Designing a minibinder against elongation factor P hydroxylase

The starting design is a helical minibinder of 93 residues, modelled against a bacterial elongation factor P hydroxylase.

Target sequence: MHNTCDLIDIFNQQFFADHNTRLVKGNDEPIYQPANADCAYHQVVFAHGFYASALHEIAHWLVAGKRRRALEDYGYWYCPDGRDKAKQHEFEAVEVKPQAIEWALSVAAGFDFNVSIDNLNGEQTCRFNFQKRVYEQLMQLLENGFNQRTTQLLRALSELYNTPWPLSKTQFIWHCPKEL

Starting binder sequence: QSGMTPEEILEKFAKKFGVDLNFLREEYKNDDENGNGIESVLKFLYKFVSGDDEDDDDEMDKIIKKYLLEHFIEFLEEHFGPEKALEVLLKNQ

Here is the predicted structure of the unmutated complex.
Amino acid sequence: MHNTCDLIDIFNQQFFADHNTRLVKGNDEPIYQPANADCAYHQVVFAHGFYASALHEIAHWLVAGKRRRALEDYGYWYCPDGRDKAKQHEFEAVEVKPQAIEWALSVAAGFDFNVSIDNLNGEQTCRFNFQKRVYEQLMQLLENGFNQRTTQLLRALSELYNTPWPLSKTQFIWHCPKEL
Amino acid sequence: QSGMTPEEILEKFAKKFGVDLNFLREEYKNDDENGNGIESVLKFLYKFVSGDDEDDDDEMDKIIKKYLLEHFIEFLEEHFGPEKALEVLLKNQ
Repeated sequence: MHNTCDLIDIFNQQFFADHNTRLVKGNDEPIYQPANADCAYHQVVFAHGFYASALHEIAHWLVAGKRRRALEDYGYWYCPDGRDKAKQHEFEAVEVKPQAIEWALSVAAGFDFNVSIDNLNGEQTCRFNFQKRVYEQLMQLLENGFNQRTTQLLRALSELYNTPWPLSKTQFIWHCPKEL
Repeated sequence: QSGMTPEEILEKFAKKFGVDLNFLREEYKNDDENGNGIESVLKFLYKFVSGDDEDDDDEMDKIIKKYLLEHFIEFLEEHFGPEKALEVLLKNQ
């Protein structure tokens, strides 16, 4: 039903000519690799051939501005302590907007969305708070508009998968935790 | 003095920051305030590491700007010394 080959084809159709960028199936490690001497185009590489993994990497590419798209992994590895456990809260904050966009992409493709978060202490309230932030960000994007690249892909996915267009808030179900 | 040309500065910056040199050349070429000489390329690179992008309104952009600027200060000190690094930073705040 959801084939990564179709996603690769539609991504490349939308973005290769104007952005010199291709979605690429990788092995075990996702990466964003800018054009270099070995490859004349930018690569959004997703791991394991999973449809969800591809949408996740696409969402990060859609959020990244022109400067960040010139940097490997959008510049993350230049951070002096990128592997430090104290950076966990920063990692969660940087994931809110990409996962809101991933949610929109998933709905446009008729695919189930789940948040992706590492819980350092496994607390249920931390995961619900992250989900709430993602939902609130998505509601804002639906109200105010997505950027041009995101809108372009959402429309193309909606057409390919025959989902409702334009996207509306009623397509996104969030249930706030009621247990205190 | 360093004796570096603007092109050599771009090359060293691209190497230190892992940026596609062809991309950096095109951005420098298209910069509206582009003049000639070392001061012009340093102003451009300052804007590259610290400037706002129209679509840069997420938390990762804030984090990246901070660390890119820290690395740019190191680059300036390495190639031009601490006095020039301070001058560039003060001129372009």

The binder gathers around the target's K66, R67 and R68. Binder F23 lies against K66 and A70, F48 rests on R67, and an acidic loop supplies D56 for a salt bridge to R67. The fourth helix, including M60, I63 and I64, reaches across toward target E90 and V94. All structures and changes in binding described here are computed, and none has been checked by experiment. Each design makes substitutions in the baseline, the best binder so far.

The first design, F17E with I63K, underperforms in silico. Binder K63 forms a salt bridge with target E90, but the backbone hydrogen bond from position 17 to target Y78 disappears. A new charge pair evidently does not compensate for whatever is lost with the two hydrophobic side chains.

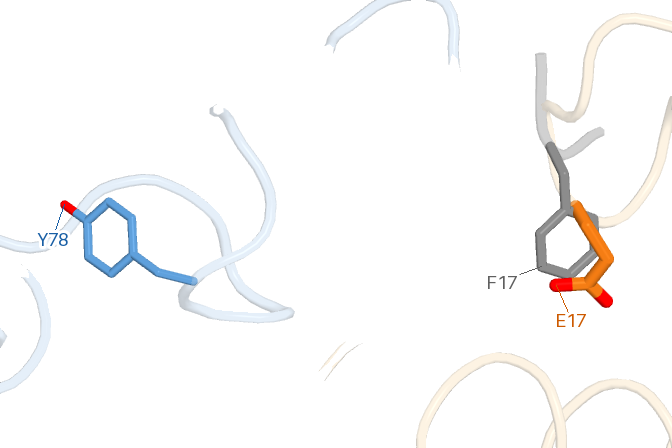
F17E near target Y78, with the old side chain gray, the new one orange and target residues blue. These views use one predicted model apiece and draw its polar contacts as dashes; the text counts only contacts that most of the models share.

D56S with K65L is predicted to bind far more weakly. Binder D56 had paired with target R67, and K65 had lain against it despite their like charges. The variant cannot be placed reliably, so the missing salt bridge is only a possible cause.

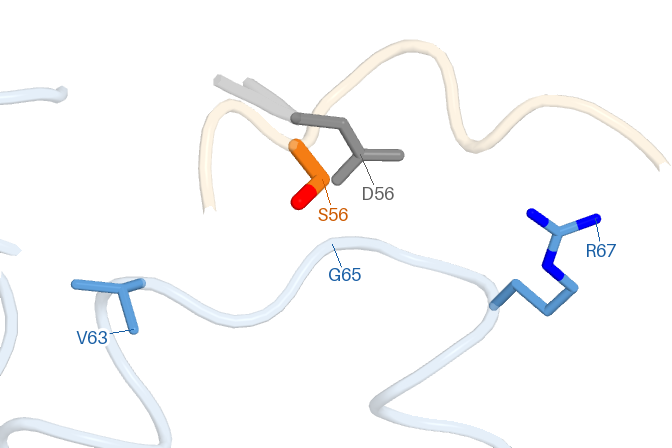
D56S beside target V63, G65 and R67.

With V19T and G51F, the modelled interface deteriorates. Binder T19 settles against target A70, while F51 contacts R67 and R68 but lacks the backbone hydrogen bond that glycine made to R67. Glycine may permit a loop shape that a bulky residue resists.

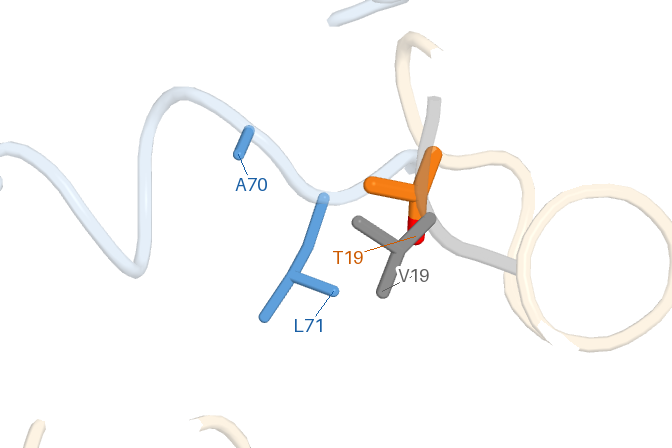
V19T beside target A70 and L71.

I64L with K65R leaves the prediction essentially unchanged, and the baseline stands. Binder L64 keeps its contact with target G75 and adds R68. Arginine at 65 lies against target R67 as lysine did, preserving the same potential repulsion.

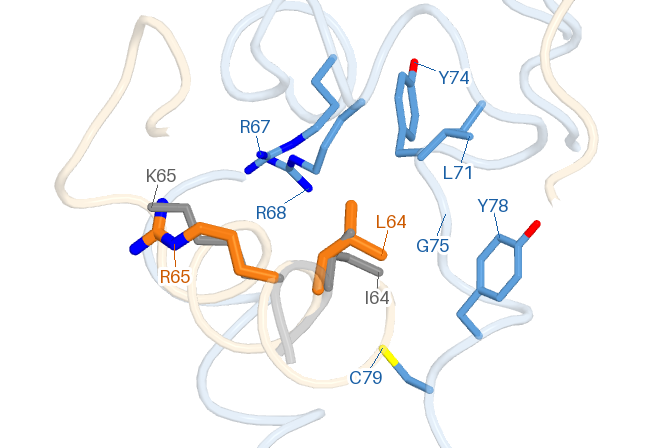
I64L and K65R among target residues including R67, R68 and G75.

The calculation disfavors F23N with D58N. Binder N23 gives up the ring's contacts with target K66 and A70, and N58 offers target R68 a hydrogen bond in place of a salt bridge. Either loss could contribute.

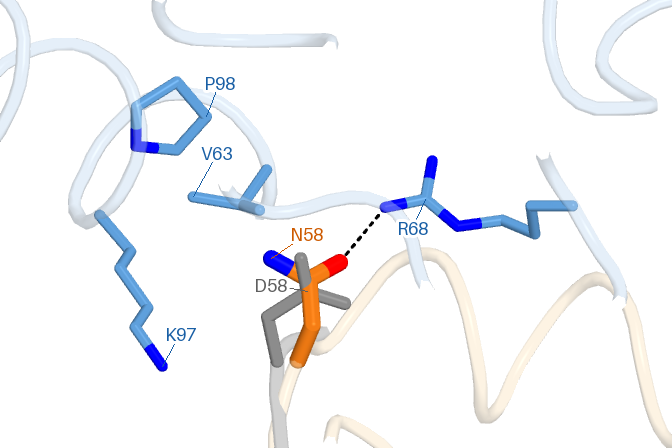
D58N near target V63, R68, K97 and P98.

F23K with K65E is far inferior by the score. Glutamate at binder position 65 might seem a natural partner for target R67, but the design also swaps the ring beside target K66 for a positive charge. No dependable arrangement emerges, so the two effects cannot be separated.

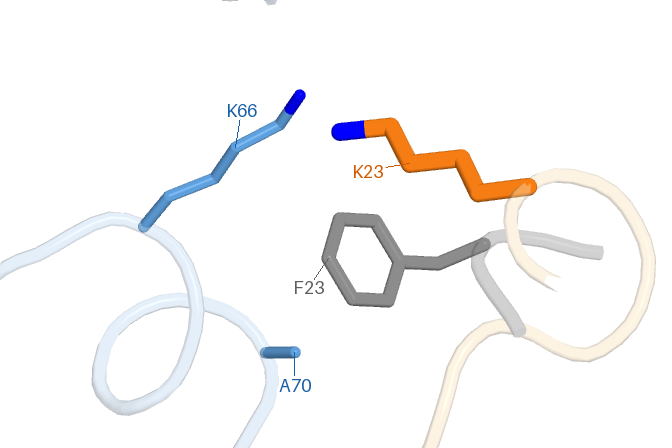
F23K laid onto the baseline's pose beside target K66 and A70.

F48Q with G51Y underperforms the baseline in silico. Binder Q48 retains the backbone hydrogen bond to target R67 but no longer rests against it, while Y51 does the reverse. Moving the ring along the binder apparently fails to reproduce the original grip on this arginine.

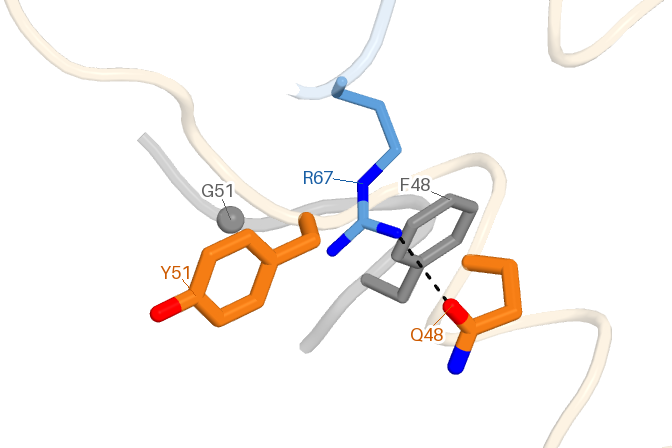
F48Q and G51Y around target R67.

D55Q with L68F makes no appreciable difference to the score, and neither is kept. Where aspartate only grazed the target, binder Q55 hydrogen-bonds to N147 and the backbone of L62. Binder F68 contacts target R67 and L71, whereas leucine met Y78. Added contacts need not improve a prediction.

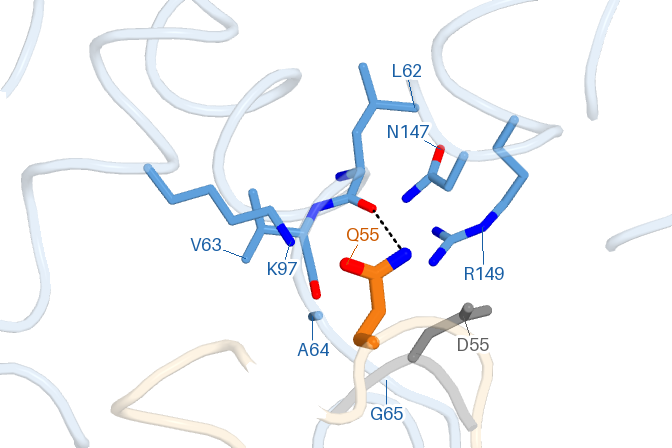
D55Q near target L62, V63, G65 and N147.

The pair D20S and F48L is predicted to bind more weakly. Binder position 20 is marginal to the interface before and after, but L48 loses both the close fit and the backbone hydrogen bond to target R67. A flat ring probably covers arginine better than a branched side chain does.

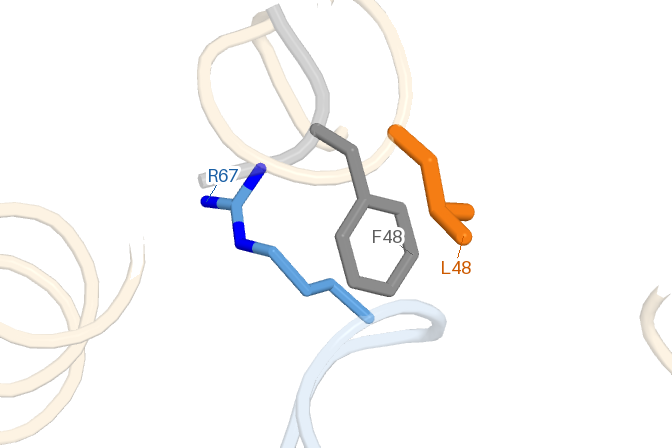
F48L beside target R67.

With F23Y and D52P, the modelled interface improves greatly, and this design becomes the baseline. Binder Y23 keeps the ring against target K66 and A70, and P52 only brushes R67, with which aspartate had no lasting contact. Binder G18 gains a backbone hydrogen bond to target E72, although D58 loses its salt bridge to R68. Proline may steady the loop, but neither substitution can be credited alone.

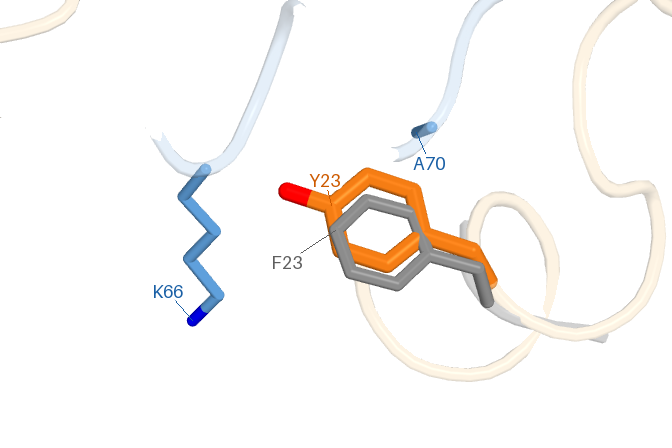
F23Y beside target K66 and A70.

K47N with K65R is inferior by the score. Binder position 47 goes from no stable contact to a glancing one with target R67. R65 lies against that arginine as lysine did, but now brings its positive charge close, which may be the cost.

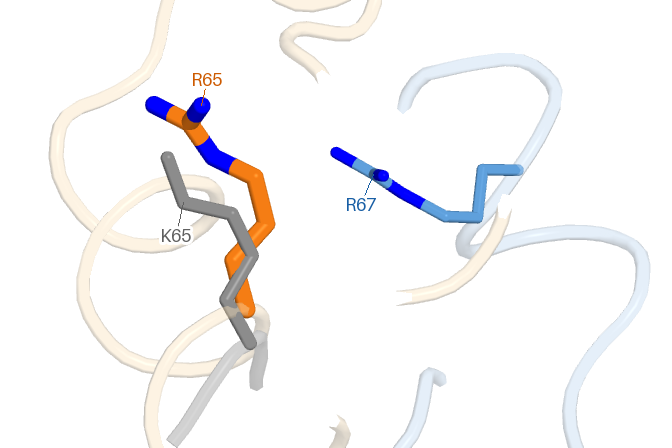
K65R beside target R67.

The calculation strongly disfavors M60F with I63S. Binder F60 still reaches target R68 and V94 but trades Y78 for Y76 and C79. S63 stays against target E90 and loses W77. A rigid ring may fit less well than flexible methionine, and serine offers little hydrophobic surface.

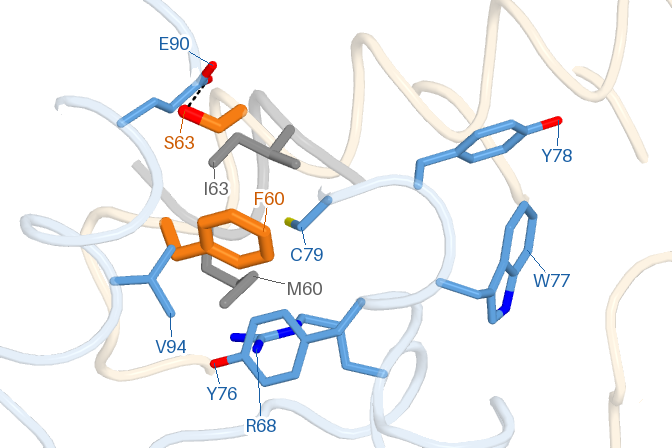
M60F and I63S among target residues including R68, W77, E90 and V94.

I63L with I64L is predicted to bind more weakly. Both binder isoleucines had touched target W77, and neither leucine does, although the contacts with E90 and R68 survive. The atoms are the same, which suggests that the position of the branch matters here.

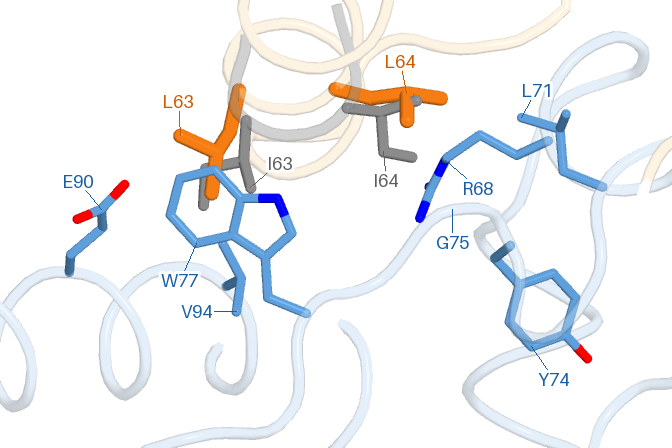
I63L and I64L near target R68, G75, W77 and E90.

V19A with I64V outperforms the baseline in silico and replaces it, with Y23 and P52 carried forward. Binder V64, branched at the same carbon as isoleucine, holds on to target R68 and W77. A19 touches target A70 and L71 more lightly than valine did. No contact is added, so the reason for the gain is unclear.

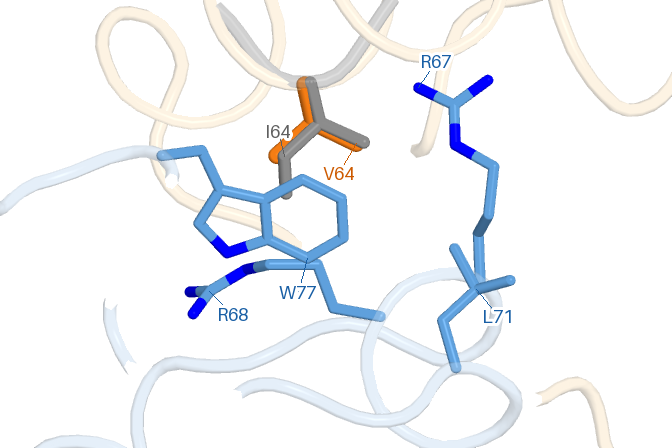
I64V near target R67, R68, L71 and W77.

Under A19G and F48V, the modelled interface deteriorates. Binder G19 remains as peripheral as alanine, but V48 loses the ring's hold on target R67 and L71, along with the backbone hydrogen bond to R67. The binder shifts position, again suggesting that F48 is an anchor.

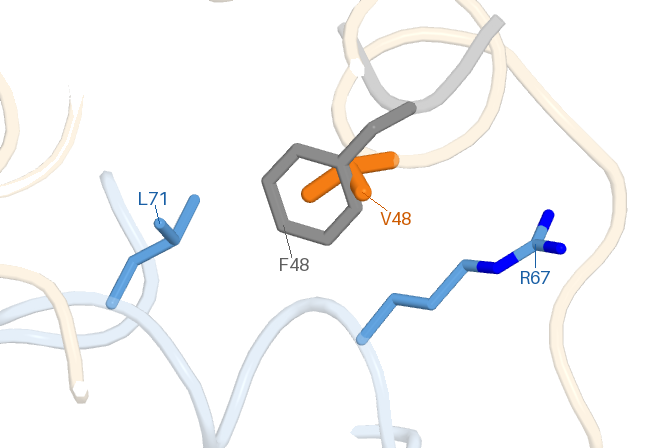
F48V beside target R67 and L71.

D20E with D57N is disfavored by the calculation. Binder E20 keeps the backbone hydrogen bond to target A70, but its side chain now rests on A35 instead. N57 loses aspartate's faint contacts with target V63 and K97. These small changes do not clearly explain the result.

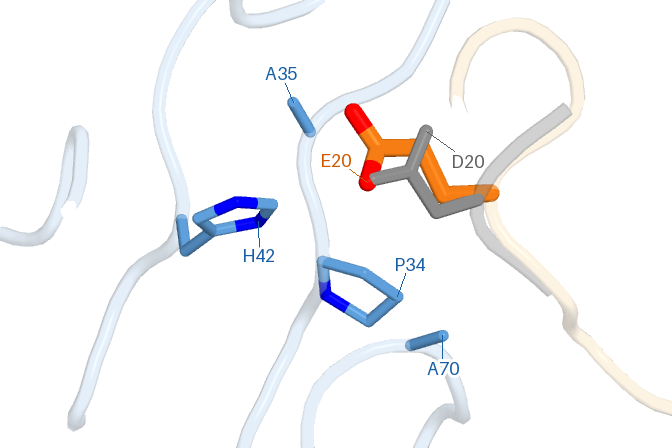
D20E near target P34, A35, H42 and A70.

Y23D with D61Q underperforms by a wide margin in silico. Binder D23 leaves target A70, and Q61 drops the salt bridge that aspartate makes with target R67 in this baseline. The binder moves, and its backbone hydrogen bonds from D20 and F48 are lost too. Removing a ring and a charge pair together plausibly unseats it.

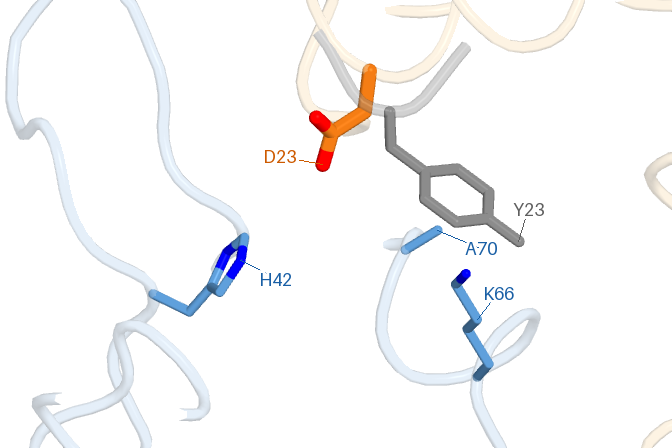
Y23D near target H42, K66 and A70.

D20S with D55E is predicted to bind far more weakly. Binder S20 keeps its backbone bond to target A70, though it no longer rests on that residue, and adds contacts with P34 and A35. E55 loses aspartate's light touch on target V63, G65 and K66, and binder I63 separates from target W77. The contacts explain little of so large a decline.

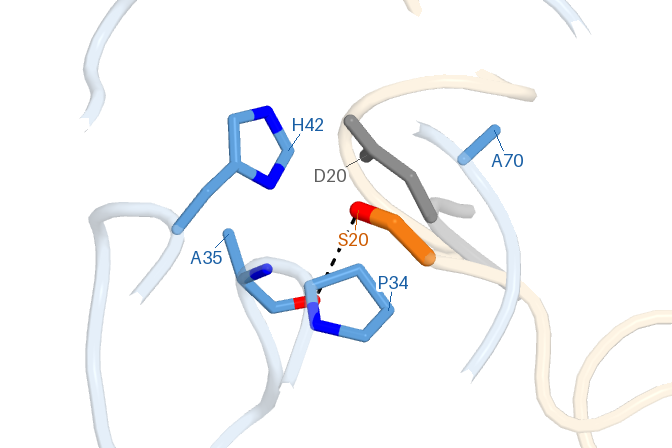
D20S near target P34, A35, H42 and A70.

The best design overall therefore carries V19A, F23Y, D52P and I64V. It is far superior to the start by the score, and its interface is modelled with confidence.

Final binder sequence: QSGMTPEEILEKFAKKFGADLNYLREEYKNDDENGNGIESVLKFLYKFVSGPDEDDDDEMDKIVKKYLLEHFIEFLEEHFGPEKALEVLLKNQ

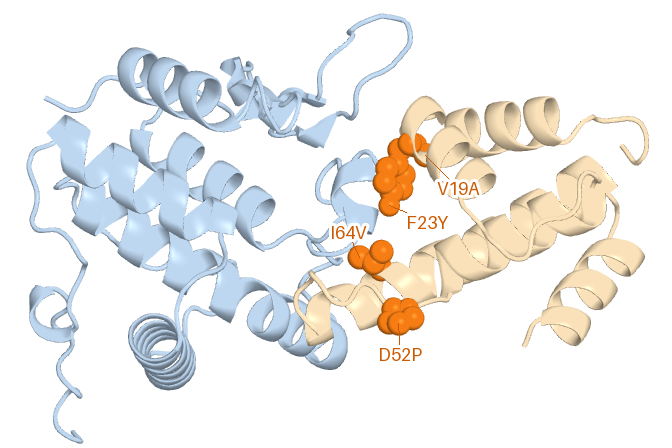
The final complex, with the target pale blue, the binder pale orange and the side chains that differ from the start as orange spheres.

The predictions favor a binder that surrounds target R67 and R68 with both nonpolar surface and negative charge. Binder F48 covers R67 and L71, while D61 and D56 form salt bridges with R67 and R68, respectively. Hydrogen bonds involving the backbone run from binder F48, G51 and D53 to target R67, from D20 to A70, and from G18 to E72. Binder position 23 appears to need an aromatic ring against target A70. The target patch around W77 suits methionine at binder position 60 and the beta-branched I63 and V64, flanked by Y67 and L68. The best design also has alanine at 19 and proline at 52, and retains lysine at 65.

The calculations caution against losing the ring at binder position 23 or 48, putting bulk at 51, replacing D20 or I63, or neutralizing D56 or D61. Since every substitution is tested with a partner, these preferences are inferences, firmest where several different replacements point the same way.